# Shaping a nanobody against a DUF1488 protein

The starting design is a 120-residue nanobody that sits across helices and a terminal strand of its target, a DUF1488 domain-containing protein from Burkholderiaceae. All structures and binding outcomes here are computed; none is measured.

Target sequence: MALSFSNPSRSYDGTRHGVWFWGYDKAREITFFVEDGVLKNFDSALGSDEAEVLASFDRHRNEILKVAMSLYADGPQTLYTLH

Starting nanobody: EVQLVESGGGLVQPGGSLTLSCAASGSISSFIRMAWYRQAPGKKRELVAGIGSGGDIQYMDSVKGRFTISRDNAKNSVYLQMNSLRAEDTAVYYCAAWALISPYSLTTYWGQGTLVTVSS

Numbering runs sequentially along each chain, without an antibody scheme. The binder's CDR3 loop pairs with the target strand through backbone hydrogen bonds from Tyr104, Leu106 and Thr108 to target Thr81 and His83. Binder Trp98 rests against the target's hydrophobic Val38, Phe42, Val67 and Leu82. In CDR1, Arg33 forms a salt bridge with target Glu63, while framework residues Tyr37 and Trp110 lean on target Phe42.

Each trial is compared with the reference, the best design so far.

## Trial 1: position 106

The variant with phenylalanine in place of Leu106 shows greatly reduced predicted binding. The leucine nestles among target Val67, Leu71 and Leu82, whereas the variant cannot be placed reliably. The larger ring may not fit with the loop as it stands.

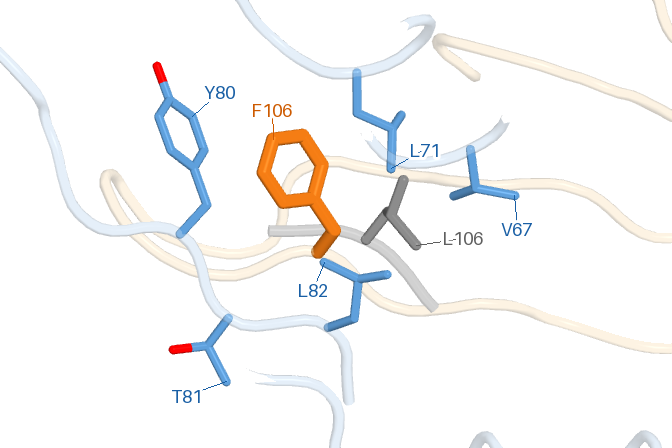
Phenylalanine (orange) in place of Leu106 (gray), with target Val67, Leu71 and Leu82 (blue). Throughout, dashed lines are the polar contacts of just the one model drawn; a bond that most other predictions lack is treated as absent in the text.

## Trial 2: position 33

With leucine in place of Arg33, predicted binding is diminished. Arginine pairs with target Glu63 and lies against Lys66. Leucine is shorter and uncharged, but with no dependable structure for the variant, the cause stays open.

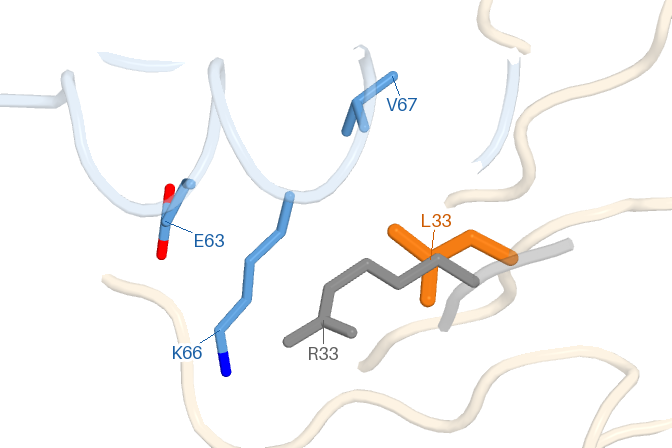
Leucine in place of Arg33, near target Glu63, Lys66 and Val67.

## Trial 3: positions 104, 107 and 108

Glycine in place of Tyr104, glutamine in place of Thr107 and serine in place of Thr108 together seem to help predicted binding. Gly104 gives up the tyrosine's contacts with target Gln77 and Tyr80 but keeps the backbone bond to Thr81. Binder Gln107 and Ser108 each add a hydrogen bond to the backbone of target His83.

These bonds may outweigh the losses, which include the binder's Arg33 salt bridge and packing by Ile101 and Ser105, though no single edit can be credited. All three carry forward into the new reference.

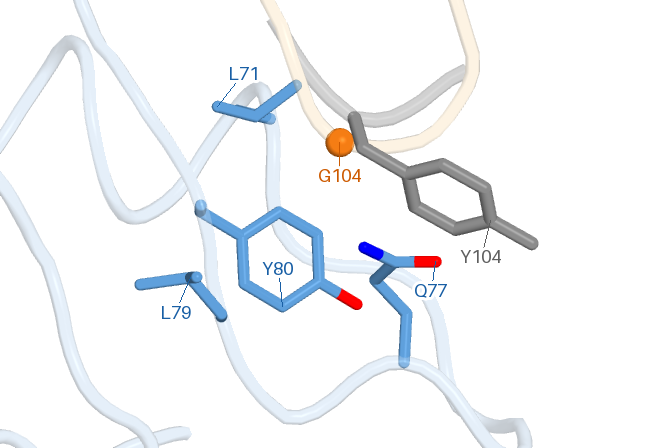
Glycine in place of Tyr104, near target Gln77, Leu79 and Tyr80.

## Trial 4: position 106

The thing to know about phenylalanine in place of Leu106 is that it now greatly strengthens the predicted interaction. The ring keeps leucine's contact with target Leu71 and also reaches Tyr80, with the strand pairing intact. Binder Trp98 gains contact with target Leu71, and binder Lys44 bonds to the backbone of target Arg59.

This variant becomes the reference. The same edit fares badly in trial 1, so its value depends on its neighbours; perhaps removing Tyr104 frees room beside target Tyr80.

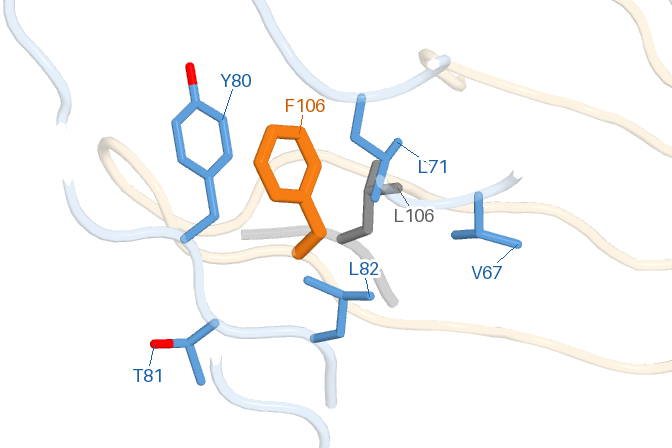
Phenylalanine in place of Leu106, near target Leu71, Tyr80 and Leu82.

## Trial 5: position 104

Against the target, the variant with isoleucine in place of Gly104 is predicted to perform far worse than the reference. Isoleucine touches target Gln77 and keeps the Thr81 bond, but binder Ser105 and Gln107 lose their hydrogen bonds to target His83. A side chain that branches beside the backbone may distort this stretch of loop.

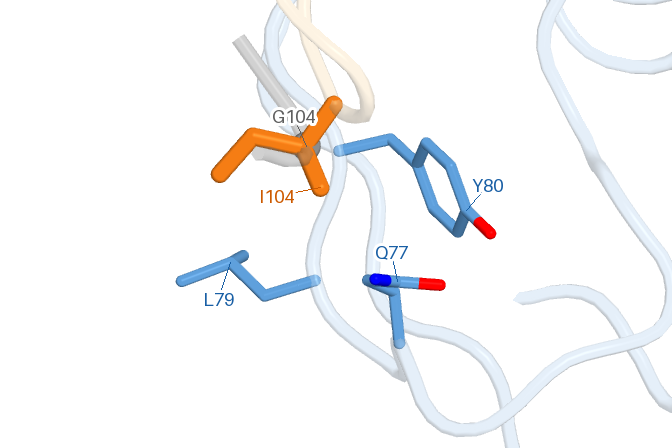
Isoleucine in place of Gly104, near target Gln77, Leu79 and Tyr80.

## Trial 6: position 104

The variant with aspartate in place of Gly104 shows sharply reduced predicted binding. Glycine bonds to target Thr81 through its backbone, while the variant finds no convincing placement. A charged group may be costly to strip of water so close to the strand.

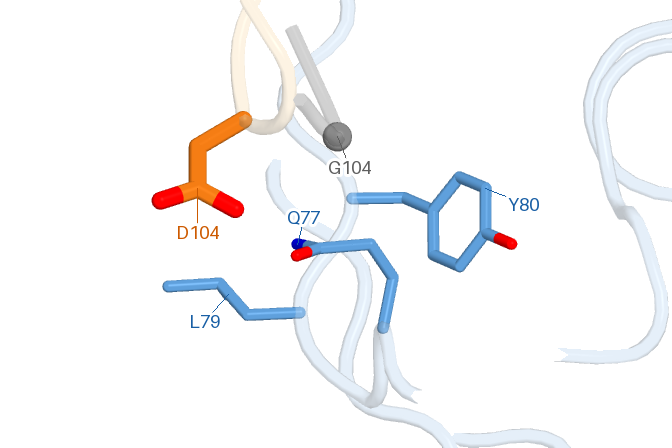
Aspartate in place of Gly104, overlaid on the reference pose near target Gln77, Leu79 and Tyr80.

## Trial 7: position 33

With lysine in place of Arg33, predicted binding is greatly diminished. In the reference, arginine touches and hydrogen-bonds to target Ser70. The variant docks differently, with lysine contacting target Phe42, bonding to His60 and forming a salt bridge with Glu63. Positive charge alone is apparently not enough to hold the original arrangement.

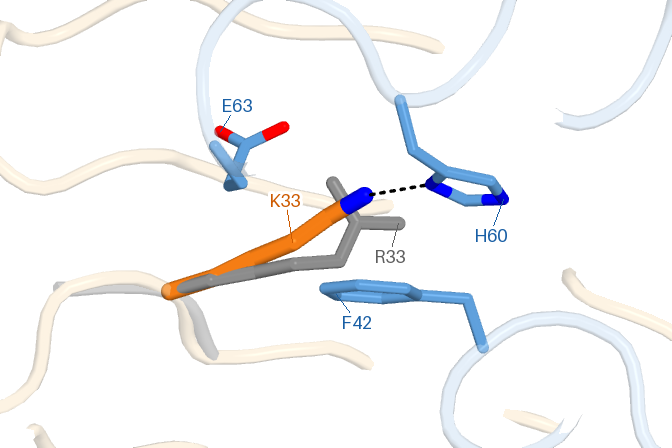
Lysine in place of Arg33, with the reference binder overlaid on the new pose near target Phe42, His60 and Glu63.

## Trial 8: positions 33, 104 and 105

Methionine in place of Arg33, asparagine in place of Gly104 and glutamine in place of Ser105 together seem neutral for predicted binding. Met33 lacks the hydrogen bond to target Ser70 but lies against it and Leu71. Binder Asn104 contacts target Gln77, Leu79 and Tyr80 and bonds to the Leu79 backbone, while Gln105 keeps a bond to target His83.

Gains and losses may cancel, and glycine is not indispensable in this combination. The reference stays.

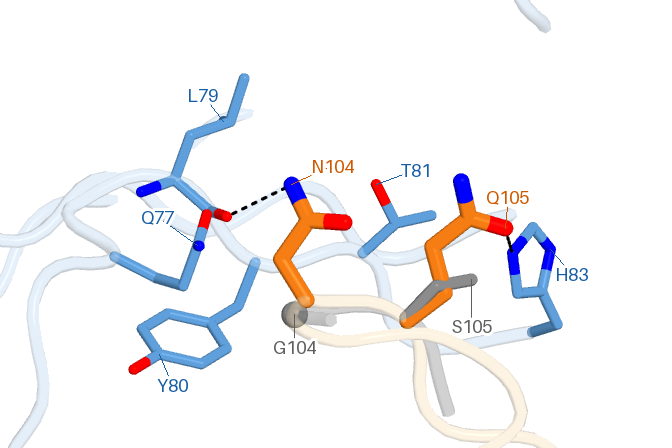
Asparagine in place of Gly104 and glutamine in place of Ser105, near target Gln77, Leu79, Tyr80 and His83.

## Trial 9: position 106

The point about valine in place of Phe106 is that it leaves predicted binding about the same. Valine retains target Leu71 and the backbone bonds, exchanging contact with Tyr80 for Leu82. An aromatic ring therefore seems optional on this hydrophobic patch. The reference keeps phenylalanine.

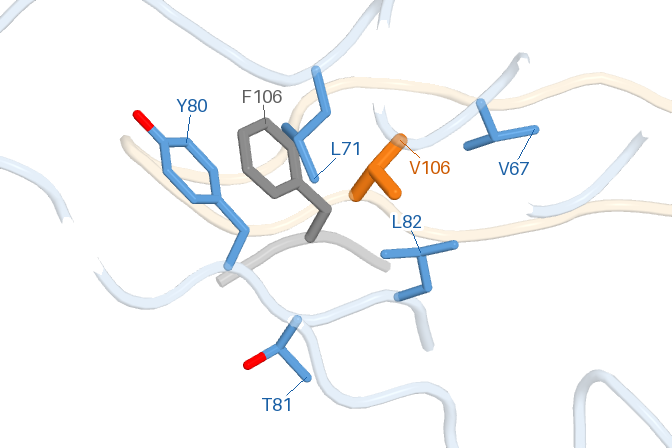
Valine in place of Phe106, near target Leu71, Tyr80 and Leu82.

## Trial 10: position 105

The variant with aspartate in place of Ser105 is predicted to perform on par with the reference. A hydrogen bond to target His83 gives way to one with Thr81, apparently an even exchange. The edit is not carried forward.

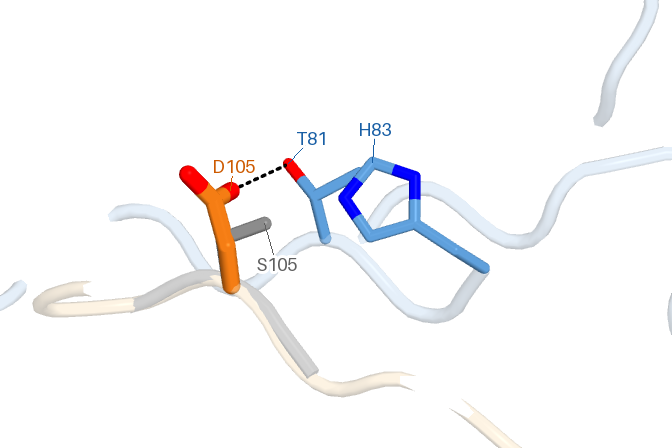
Aspartate in place of Ser105, near target Thr81 and His83.

## Trial 11: position 98

The variant with methionine in place of Trp98 shows much weaker predicted binding. Tryptophan spans target Val38, Val67, Leu71 and Leu82, and without it no reliable complex emerges. Methionine is also hydrophobic, but probably too slender to fill the same space.

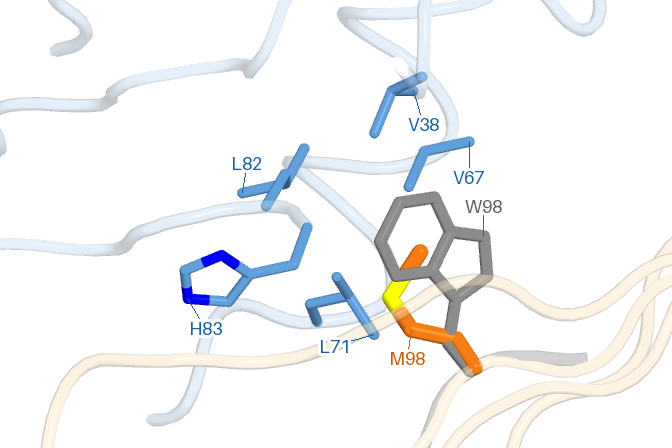
Methionine in place of Trp98, overlaid on the reference pose near target Val38, Val67, Leu71 and Leu82.

## Trial 12: position 108

With tyrosine in place of Ser108, predicted binding falls steeply. The backbone pairing with target His83 survives, but serine's additional hydrogen bond to that residue disappears, as does the bond from binder Lys44 to target Arg59. Tyrosine's hydroxyl probably sits too far out to stand in for serine's.

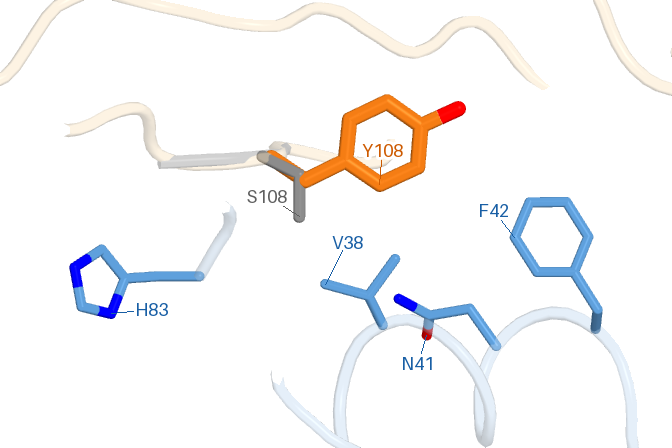
Tyrosine in place of Ser108, near target Val38, Asn41, Phe42 and His83.

## Trial 13: positions 58, 106 and 107

Aspartate in place of Gln58, isoleucine in place of Phe106 and threonine in place of Gln107 together seem to hurt predicted binding. In CDR2, Asp58 makes fuller contact with target Lys66. Binder Ile106 trades target Tyr80 for Val67 and Leu82, while Thr107 only grazes target His83 and loses glutamine's hydrogen bond. That loss is a plausible cause, but the edits are not separated.

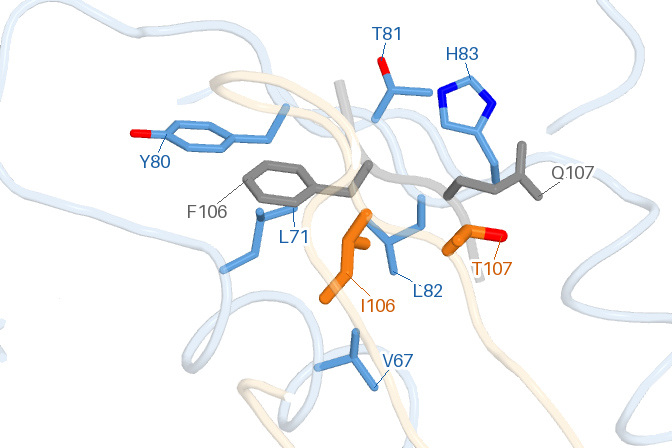
Isoleucine in place of Phe106 and threonine in place of Gln107, near target Val67, Leu71, Leu82 and His83.

## Trial 14: position 98

The thing to know about lysine in place of Trp98 is that it severely weakens the predicted interaction. The ring that covers target Val38, Val67, Leu71 and Leu82 is gone, and the binder's placement becomes uncertain. Like methionine, lysine probably lacks the breadth, and it also brings a charge to a nonpolar surface.

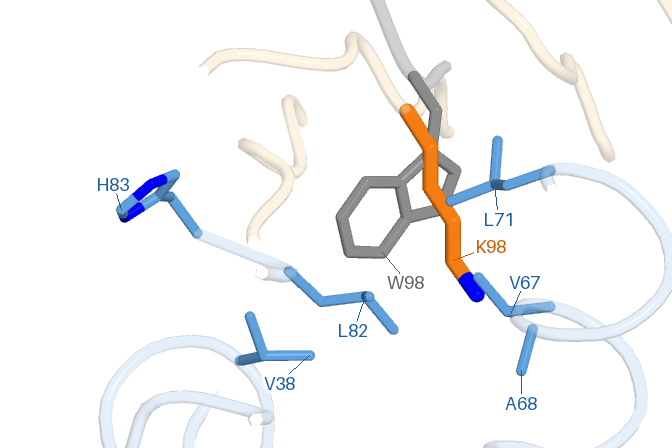
Lysine in place of Trp98, overlaid on the reference pose near target Val38, Val67, Leu71 and Leu82.

## Trial 15: positions 104, 105 and 108

The variant with aspartate in place of Gly104, leucine in place of Ser105 and tyrosine in place of Ser108 is predicted to perform far worse than the reference. The original residues bond to target Thr81 or His83; the variant yields no trustworthy structure. The edits at 104 and 108 are each damaging alone, so little can be said about the leucine.

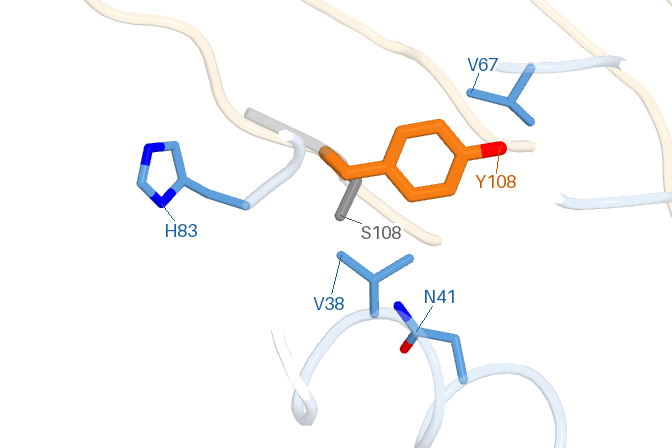
Tyrosine in place of Ser108, overlaid on the reference pose near target Val38, Asn41 and His83.

## Trial 16: positions 56, 106 and 108

The variant with leucine in place of Asp56, lysine in place of Phe106 and valine in place of Ser108 shows greatly reduced predicted binding. Its contacts cannot be assigned reliably. Lysine would put a charge beside target Leu71, and valine has no hydroxyl to offer His83. Either could contribute, as could losing Asp56 in CDR2, although it only brushes target Ser70.

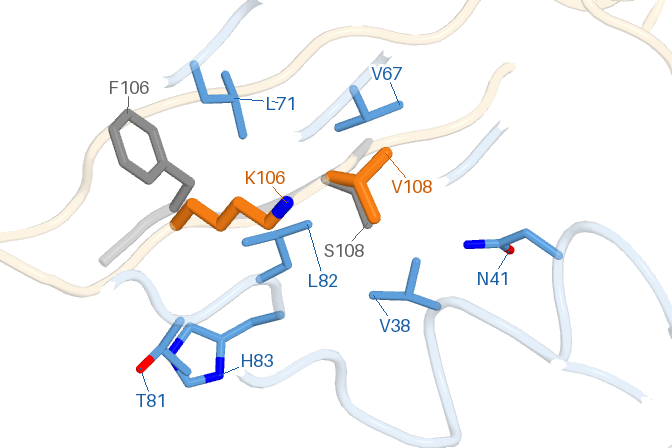
Lysine in place of Phe106 and valine in place of Ser108, overlaid on the reference pose near target Leu71, Leu82 and His83.

## Trial 17: position 32

With threonine in place of Ile32, predicted binding is enhanced. Both side chains rest on target Leu71, so the local contact does not explain the gain. Elsewhere, binder Asp56 gains a hydrogen bond to target Ser70 and Gln58 settles against target Lys66, while Ser105 loses its bond to target His83. The smaller CDR1 residue may let CDR2 approach more closely. This variant becomes the reference.

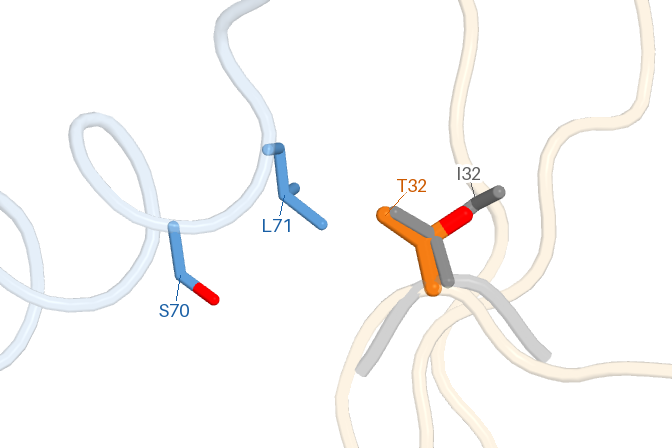
Threonine in place of Ile32, near target Ser70 and Leu71.

## What this target wants from a binder

The highest-ranked variant is that of trial 17. It carries Thr32, Gly104, Phe106, Gln107 and Ser108 and is predicted to bind far better than the start.

Final nanobody: EVQLVESGGGLVQPGGSLTLSCAASGSISSFTRMAWYRQAPGKKRELVAGIGSGGDIQYMDSVKGRFTISRDNAKNSVYLQMNSLRAEDTAVYYCAAWALISPGSFQSYWGQGTLVTVSS

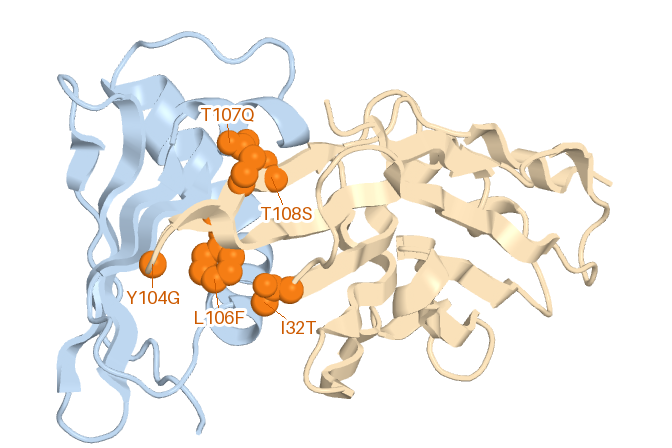
The final complex, with the target pale blue, the binder pale orange and side chains that differ from the start as orange spheres.

The predictions favor a hydrophobic core beside a CDR3 backbone paired with target Thr81 and His83. Binder position 98 calls for tryptophan's broad ring over target Val38, Val67, Leu71 and Leu82. Position 106 suits a nonpolar side chain against target Leu71, with phenylalanine and valine comparable in the edited loop.

Along that loop, the favored combination is glycine at 104, glutamine at 107 and serine at 108, the last two bonding to the backbone of target His83. Position 105 accepts other polar residues. Facing the helices, the predictions favor binder Thr32 on target Leu71, with Arg33 and Asp56 bonding to target Ser70. Framework contacts around target Asn41 and Phe42 persist but are untested.

The predictions argue against methionine or lysine at 98, isoleucine or aspartate at 104, tyrosine at 108, leucine or lysine at 33, and phenylalanine at 106 in the otherwise unedited starting loop.